# Nanobody mutations against a Chryseobacterium type II toxin-antitoxin system RelE/ParE family toxin

Target: MQERQAVVISEDVLDYLAELSYVLFKNGYFDYFENALNYVDDIYNDIFRYIYIAKRIKVHAKHRDFGDFYFVIKTNRRTAWHIYFIEKDKIYYITKILNNHLETARFLNM

Starting nanobody, numbered sequentially: QVQLQESGGGLVQAGGSLRLSCAASGTSLRPYDVGWYRQAPGKERELVASIYVAGYTDYADSVKGRFTISRDNAKNTVYLQMNSLKPEDTAVYYCAVEEYSGDSPFEPTYYWGQGTQVTVSS

The predicted pose of the binder on its target:
């Protein structure tokens, strides 16, 4: 039974998530690649689970190429994933995913 | 704007237990990450435990295994169960929510409760 709007993840976001598993493992965040895959799989599943309950935040005009809204998924006190989306014809389209790691945040603030 | 009220603090002997409550009014806590913080006299406010919208929890090293954060969305309340209390746990405990905005997406605003005093005697 599904009474909620469908969620479509863009190819760009899917490619990002696939690469993220590799990057996390290669940079030593996980000892085994399977653990990096599981972490990223949890994020993927959380997008579908929590888009209906997390607070949506209107994206600032200067970042509207990311999407119209975003919500935040935190996995620990230091990591917050910003999930950008648009809503069109009763479908949520996930358009971008970024995290708040200091390096990533610095690039965004440029 | 989220309004938070802590309760459940008090005086307890070392080794004892307390359960703190953080109740929200005017809005649901379900879409928010919620954290418990504490501030002892002469010290900076520090994170104790967090519970996130996605269900993950996180703990300061000093309280792991002794404190448990939990959420009851039906009661619009977040709890901090504190077991095996030590004198160094003495502090004012605050709950807070993080609110993100489009203007500063990586710099959230914190909304704090008023705090509840926990005093652990030896």
């Amino acid at each position: 039974m599904q009474e909620r709007q469908a969620v479509v993840i863009s190819e760009d976001v899917l490619d990002y998530l696939a690469e993220l598993s590799y990057v996390l493992f290669k940079n030593g965040y996980f000892d085994y690649f399977e653990n990096a895959l599981n972490y990223v799989d949890d994020i993927y599943n959380d997008i579908f689970r929590y888009i209906y309950i997390a607070k949506r935040i209107k994206v600032h005009a200067k970042h509207r190429d990311f999407g119209d809204f975003y919500f935040v998924i935190k996995t620990n006190r230091r990591t917050a994933w910003h999930i950008y989306f648009i809503e069109k014809d009763k479908i949520y389209y996930i358009t971008k995913i970024l995290n708040n790691h200091l390096e990533t945040a610095r690039f965004l603030n440029m | 704007q989220v309004q938070l009220q802590e309760s459940g603090g008090g005086l307890v002997q070392a080794g004892g237990s307390l359960r703190l409550s953080c109740a929200a009014s005017g809005t649901s806590l379900r879409p928010y990450d919620v954290g418990w913080y504490r501030q002892a006299p002469g010290k900076e406010r520090e994170l104790v435990a967090s519970i996130y919208v996605a269900g993950y929890t996180d703990y300061a090293d000093s309280v792991k295994g002794r404190f448990t954060i939990s959420r009851d969305n039906a009661k619009n309340t977040v709890y901090l169960q504190m077991n095996s209390l030590k004198p160094e746990d003495t502090a004012v405990y605050y709950c807070a929510v993080e609110e993100y905005s489009g203007d500063s997406p990586f710099e959230p605003t914190y909304y704090w409760g008023q705090g509840t005093q926990v005093t652990v005697s030896s």

All structures, and all gains or losses in binding, are computed rather than measured.

## Round 1: valine 53 to threonine

Q: The binder's Val53, in CDR2, packs against target Tyr50, Ile53 and Ala54. Would threonine make the binder better?

A: Probably not; predicted binding is worse, and no reliable pose emerges. Threonine is similar in size, but its hydroxyl may suit this hydrophobic patch poorly. The starting design remains the parent, the best so far.

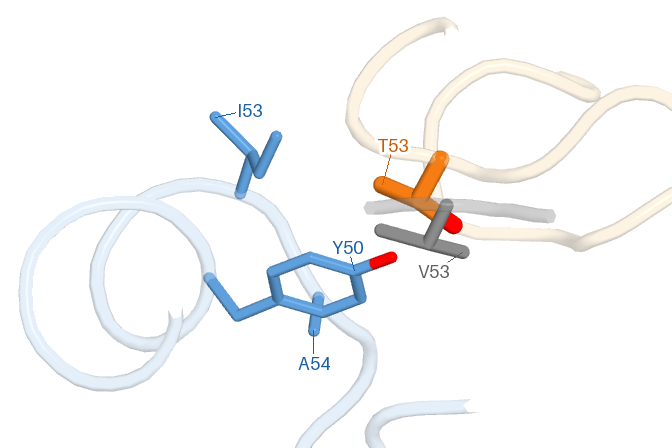
Valine 53 to threonine, with the old side chain gray, the new one orange, and target Tyr50, Ile53 and Ala54 blue. Each close-up shows one of several predicted models, with close polar atoms joined by dashes; a bond that most other predictions lack is treated as absent in the text.

## Round 2: tyrosine 52 to phenylalanine, tyrosine 100 to phenylalanine

Q: Binder Tyr52 lies against target Lys74 and Asn76 and hydrogen-bonds to the backbone of Asn76 and Arg77. In CDR3, Tyr100 contacts target Ile57, Tyr70 and Val72. How would you describe the impact of removing both hydroxyls?

A: Negative, most likely, and the pose becomes uncertain. Lost hydrogen bonding could be responsible, but the mutations cannot be separated here. Neither is kept.

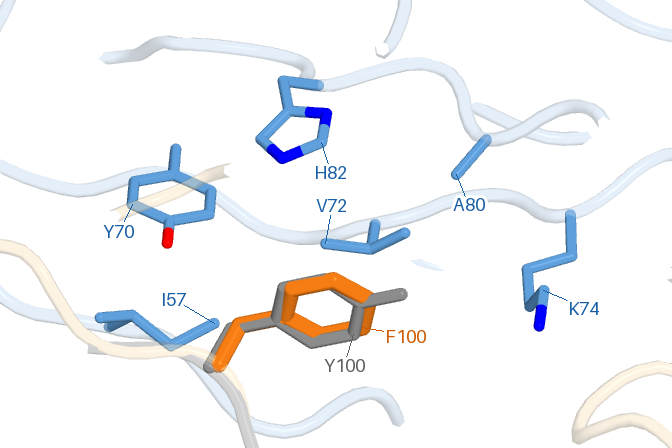
Tyrosine 100 to phenylalanine, near target Ile57, Tyr70 and Val72.

## Round 3: proline 31 to leucine, valine 53 to leucine, tyrosine 56 to arginine

Q: Binder Pro31, in CDR1, rests on target Ala54 and Lys55. Val53 sits on the hydrophobic patch, and Tyr56 hydrogen-bonds to target Asp46. Is binding impaired by these mutations?

A: No, it is predicted to be roughly preserved, and the parent stays. Arg56 forms a salt bridge with target Asp46, and Leu53 contacts target Tyr50 and Ala54. However, Leu31 only grazes target Ile53, and binder Asp58 loses its hydrogen bond to target Arg77's backbone. Gains and losses may cancel.

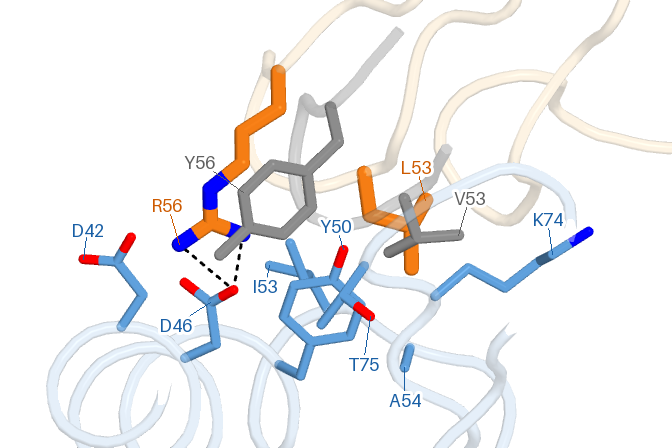
Tyrosine 56 to arginine and valine 53 to leucine, near target Asp46, Tyr50 and Ala54.

## Round 4: aspartate 33 to glutamine, tyrosine 100 to phenylalanine, phenylalanine 106 to threonine

Q: Binder Asp33 touches target Lys74, Tyr100 covers target Ile57, Tyr70 and Val72, and Phe106 nestles against target His82, Leu98, Asn99, Asn100 and Leu108. Verdict on this trio?

A: Strongly detrimental in the prediction, with no dependable pose. Losing Phe106's large ring is a plausible cause, though any of the three could contribute. All are dropped.

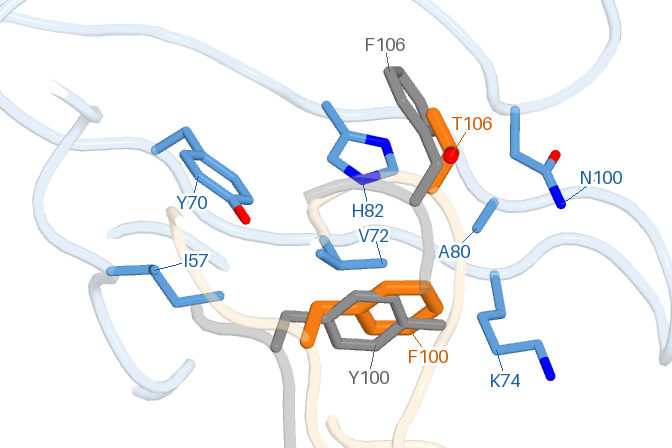
Tyrosine 100 to phenylalanine and phenylalanine 106 to threonine, near target Tyr70, His82 and Asn100.

## Round 5: tyrosine 52 to aspartate, valine 53 to leucine, tyrosine 56 to arginine

Q: These CDR2 residues contact, respectively, target Lys74, Asn76 and Arg77; Tyr50, Ile53 and Ala54; and Asp46. Statement: mutating them this way would impair recognition. True?

A: True, by prediction; the pose is uncertain and the parent stays. Leu53 and Arg56 are tolerated alongside Leu31 in round 3, so suspicion falls on Asp52, which lacks tyrosine's reach and packing surface.

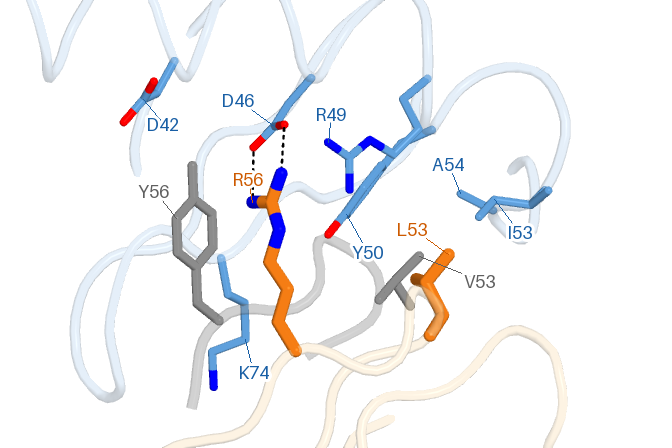
Valine 53 to leucine and tyrosine 56 to arginine, near target Asp46, Tyr50 and Ile53.

## Round 6: aspartate 33 to asparagine, tyrosine 59 to glycine

Q: Binder Asp33 packs against target Lys74, while Tyr59, in CDR2, just brushes target Arg77. Is this variant a stronger binder?

A: Yes, it is predicted to be stronger and becomes the parent. Asn33 and Gly59 only graze those same partners, while binder Tyr52 gains contact with target Thr75. Glycine might let CDR2 settle differently, but neither mutation is tested alone.

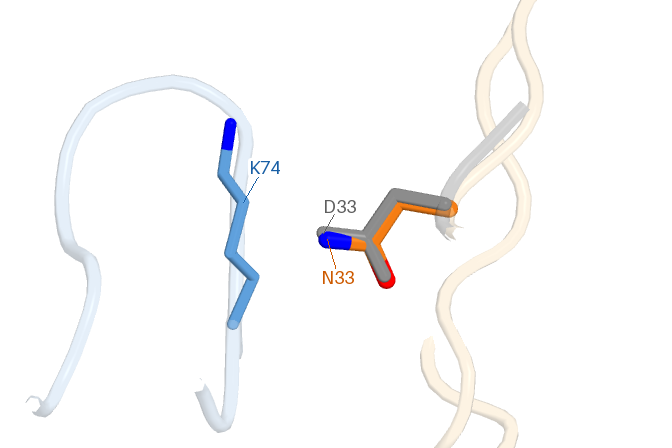
Aspartate 33 to asparagine, beside target Lys74.

## Round 7: tyrosine 52 to serine, proline 105 to glutamate

Q: Binder Tyr52 now spans target Lys74 through Arg77. Pro105, in CDR3, rests on target Tyr70, and its backbone hydrogen-bonds to target His82. Would these mutations make the binder better?

A: Probably not; it looks far worse, with no trustworthy pose. Serine removes an aromatic ring, and glutamate may loosen a loop that proline stiffens. Both are discarded.

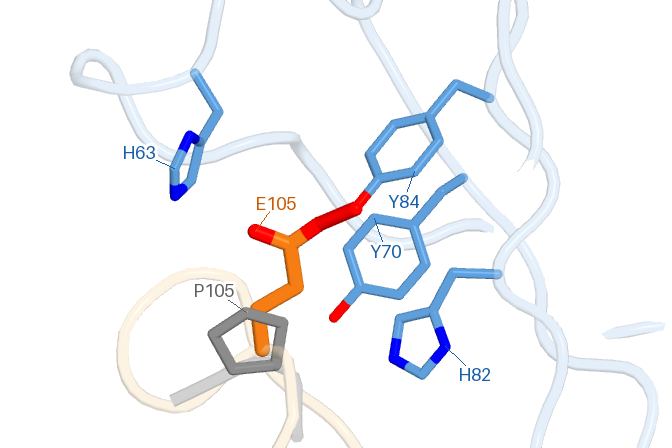
Proline 105 to glutamate, near target Tyr70 and His82.

## Round 8: tyrosine 52 to phenylalanine

Q: Binder Tyr52 packs against target Lys74, Thr75 and Asn76 and hydrogen-bonds to Arg77's backbone. How would you describe the impact of removing only its hydroxyl?

A: Negative, most likely. Phe52 still contacts target Lys74, Asn76 and Arg77, but the hydrogen bond and the Thr75 contact disappear. This suggests that the hydroxyl helps anchor the ring. Tyrosine stays.

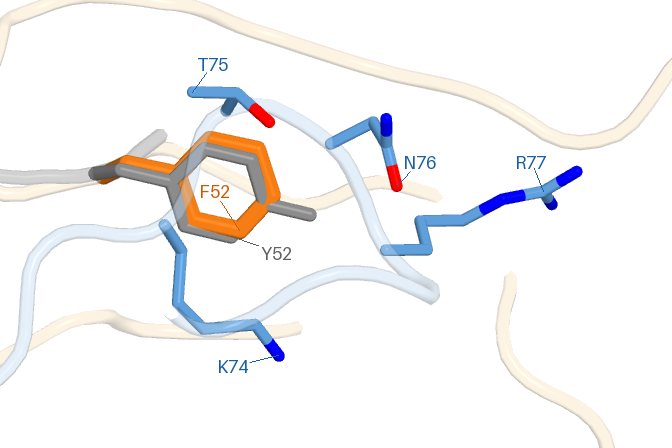
Tyrosine 52 to phenylalanine, beside target Lys74, Thr75, Asn76 and Arg77.

## Round 9: asparagine 33 to aspartate, alanine 54 to leucine, tyrosine 56 to arginine

Q: Binder Asn33 grazes target Lys74, and Ala54, in CDR2, touches target Tyr50. Tyr56 contacts target Asp46 and Thr75, hydrogen-bonding to the former. Is binding impaired by these mutations?

A: Not at all; predicted binding improves, and all three carry forward. Leu54 reaches target Arg49 as well as Tyr50, while the restored Asp33 and Arg56 only skim target Lys74. Leucine's added packing may explain the gain, though it is not isolated. The improvement comes despite binder Tyr52 losing target Thr75 and binder Asp58 losing its hydrogen bond to target Arg77.

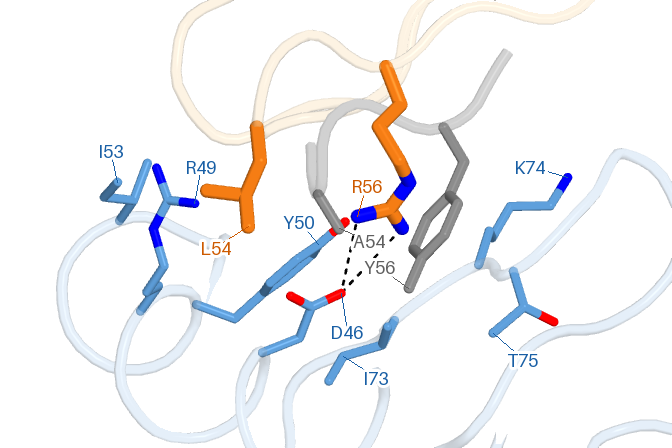
Tyrosine 56 to arginine and alanine 54 to leucine, near target Asp46, Arg49, Tyr50 and Lys74.

## Round 10: proline 31 to alanine

Q: Binder Pro31 contacts target Ala54 and Lys55, sharing a backbone hydrogen bond with the latter. Verdict on alanine?

A: Neutral, by prediction, so proline stays. Ala31 keeps both packing contacts without the hydrogen bond, and binder Leu54 gains contact with target Asp46. A small nonpolar side chain seems sufficient here.

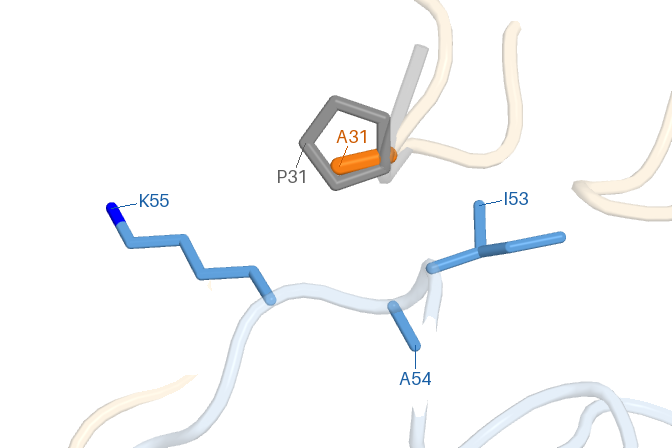
Proline 31 to alanine, beside target Ile53, Ala54 and Lys55.

## Round 11: valine 53 to isoleucine, aspartate 58 to glutamate, tyrosine 100 to tryptophan

Q: Binder Val53 contacts target Tyr50 and Ile53, Asp58 (CDR2) brushes target Asn76 and Arg77, and Tyr100 covers target Ile57, Tyr70 and Val72. Statement: enlarging all three would impair recognition. True?

A: True, recognition is predicted to suffer, and none is kept. Yet each gains contacts: Ile53 with target Ala54, Glu58 with target Asn76 and Arg77's backbone, and Trp100 with target Ala80 and His82. Binder Phe106 loses its contact with that histidine, so tryptophan may be crowding it out.

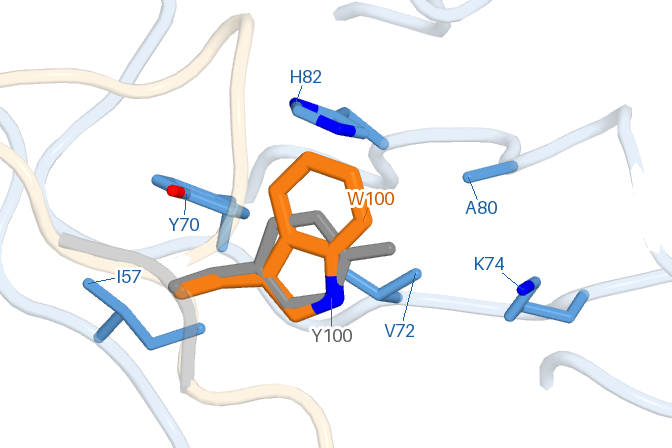
Tyrosine 100 to tryptophan, near target Tyr70, Val72, Ala80 and His82.

## Round 12: leucine 54 to glutamate, aspartate 58 to phenylalanine

Q: Binder Leu54 packs against target Arg49 and Tyr50, while Asp58 lightly touches target Asn76 and Arg77. Is this variant a stronger binder?

A: No, it is predicted to be much weaker, with no convincing pose. Glu54 may put charge too near target Asp46, and Phe58 removes an acid beside target Arg77. The parent stays.

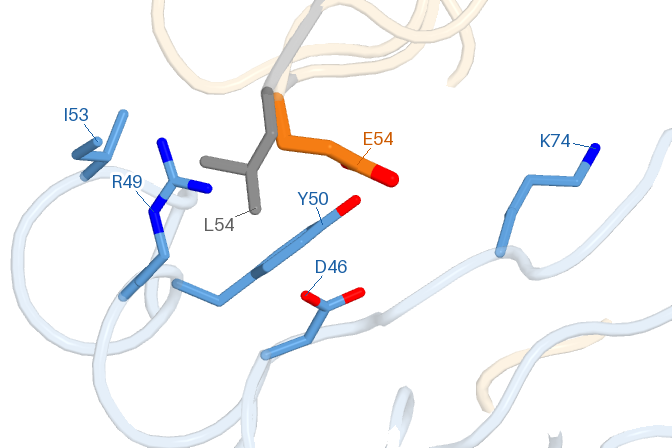
Leucine 54 to glutamate, laid onto the parent's pose near target Asp46, Arg49 and Tyr50.

## Round 13: serine 104 to arginine

Q: Binder Ser104, in CDR3, has no lasting contact with the target. Would arginine make the binder better?

A: Probably, yes, and this variant becomes the parent. Arg104 makes no lasting contact either, so the contacts do not explain the predicted gain. An effect on loop shape is possible.

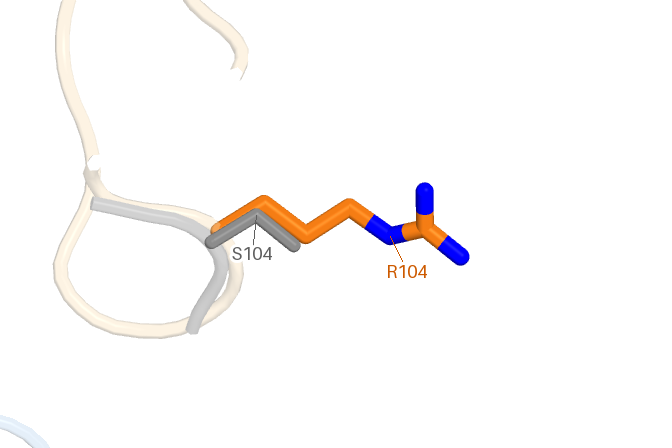
Serine 104 to arginine, with no target residue close enough to draw.

## Round 14: aspartate 58 to glutamate

Q: Binder Asp58 sits at the edge of target Asn76 and Arg77. How would you describe the impact of lengthening it?

A: Negligible, most likely, so aspartate stays. Glu58 keeps the charge, packs against target Asn76 and hydrogen-bonds to Arg77's backbone, without evident benefit. This suggests that round 11's loss comes from the binder's Ile53 or Trp100.

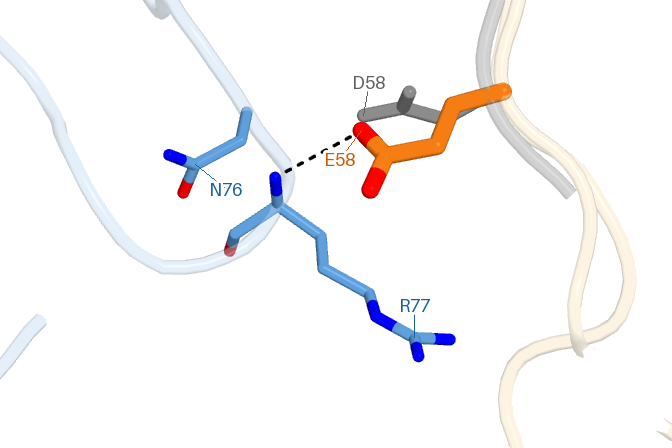
Aspartate 58 to glutamate, beside target Asn76 and Arg77.

## Round 15: tyrosine 52 to phenylalanine, glycine 59 to leucine, tyrosine 100 to isoleucine

Q: Binder Tyr52 contacts target Lys74 and Asn76 and hydrogen-bonds to Arg77's backbone. Gly59 has no stable partner, and Tyr100 covers target Ile57, Tyr70, Val72 and His82. Is binding impaired by these mutations?

A: Yes, severely, in the prediction, and all are dropped. Phe52 loses the hydrogen bond, Leu59 grazes target Arg77, and Ile100 retains only target Ile57 and Val72. Binder Arg56 trades its hold on target Lys74 and Thr75 for a salt bridge with Asp46, and binder Asp58 forms one with target Arg77. These bridges apparently cannot offset the losses.

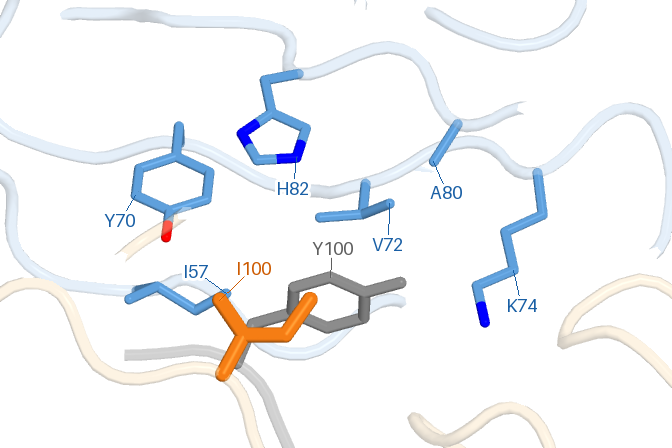
Tyrosine 100 to isoleucine, near target Ile57, Tyr70, Val72 and His82.

## Round 16: aspartate 58 to serine

Q: Binder Asp58 makes only glancing contact with target Asn76 and Arg77. Verdict on serine?

A: Strongly detrimental, by prediction; aspartate stays. Ser58 has no lasting contact, and binder Arg56 stops packing against target Thr75. Since glutamate is tolerated, negative charge probably matters here, perhaps by attracting target Arg77 or positioning binder Arg56.

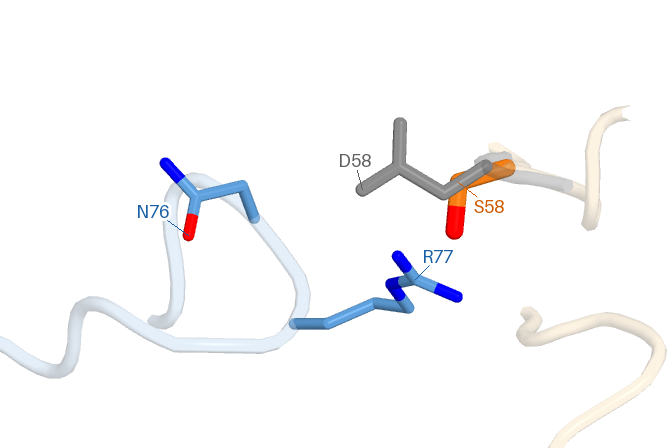
Aspartate 58 to serine, beside target Asn76 and Arg77.

## Round 17: leucine 54 to asparagine, aspartate 58 to glycine, glycine 102 to arginine

Q: Binder Leu54 contacts target Asp46, Arg49 and Tyr50, and Asp58 skims target Asn76 and Arg77. Gly102, in CDR3, brushes target Ile57, Lys58, His60 and Tyr70. Statement: these mutations would impair recognition. True?

A: True; predicted recognition falls sharply, no pose is reliable, and the parent stays. Losing the acid at 58 may suffice, given round 16. Asn54 is also more polar than leucine, and Arg102 could be repelled by target Lys58.

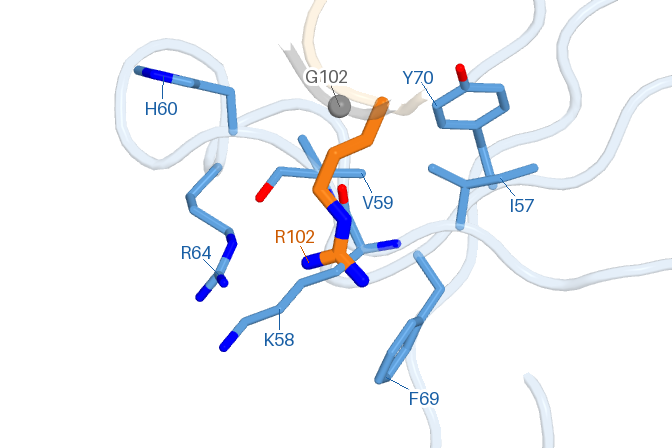
Glycine 102 to arginine, laid onto the parent's pose near target Ile57, Lys58, His60 and Tyr70.

## Round 18: arginine 56 to histidine, tyrosine 100 to methionine, phenylalanine 106 to asparagine

Q: Binder Arg56 hydrogen-bonds to the backbone of target Lys74 and Thr75. Tyr100 covers target Ile57, Tyr70, Val72 and His82, and Phe106 contacts target His82, Leu98, Asn99 and Asn100. Is this variant a stronger binder?

A: No, it is predicted to be far weaker and is discarded. His56 loses touch with the target, Met100 keeps only target Ile57 and Val72, and Asn106 merely grazes target His82 and Asn100. Binder Tyr32 also loses its hydrogen bond to target Lys55. Small gains at binder Tyr52 and Asp58 seem unable to compensate.

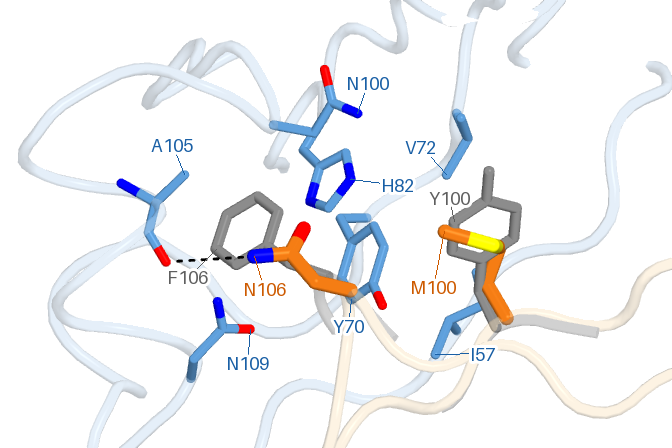
Tyrosine 100 to methionine and phenylalanine 106 to asparagine, near target Ile57, Val72, His82 and Asn100.

## The resulting design

The best design comes from round 13 and is predicted to bind far better than the start, in a confidently modelled pose. It carries alanine 54 to leucine, tyrosine 56 to arginine, tyrosine 59 to glycine and serine 104 to arginine.

Final sequence: QVQLQESGGGLVQAGGSLRLSCAASGTSLRPYDVGWYRQAPGKERELVASIYVLGRTDGADSVKGRFTISRDNAKNTVYLQMNSLKPEDTAVYYCAVEEYSGDRPFEPTYYWGQGTQVTVSS

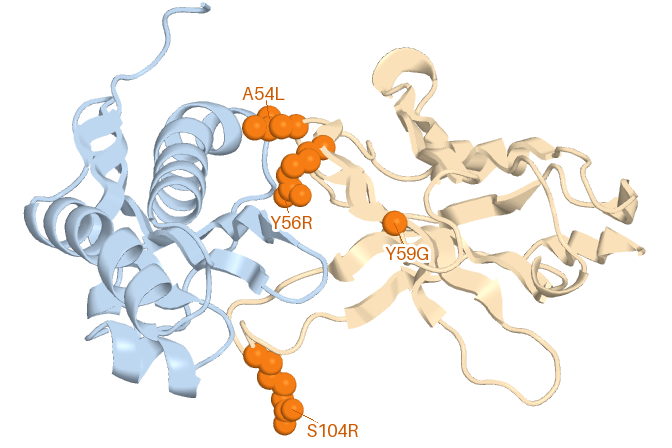
The final complex, target pale blue and binder pale orange, with side chains that differ from the start as orange spheres.

## What this target wants

In CDR2, the predictions favor tyrosine at 52, hydrogen-bonding to target Arg77's backbone, and nonpolar side chains at 53 and 54 against the helix bearing target Tyr50. They favor an acid at 58, and the best design's Arg56 grips the backbone of target Lys74 and Thr75.

In CDR3, they favor keeping Tyr100, Pro105 and Phe106 over the surface around target Tyr70, Val72 and His82, although these are only mutated in combinations. Arg104 helps for unclear reasons. Binder Glu98 and Glu99 form salt bridges with target Lys74 and Lys55, respectively, and binder Tyr32 hydrogen-bonds to that Lys55; these three go untested.

The predictions disfavor removing Tyr52's hydroxyl or Asp58's charge from the binder, making its position 53 polar and, less certainly, making 54 polar or replacing the CDR3 rings. Extra contacts or salt bridges alone do not guarantee better predicted binding.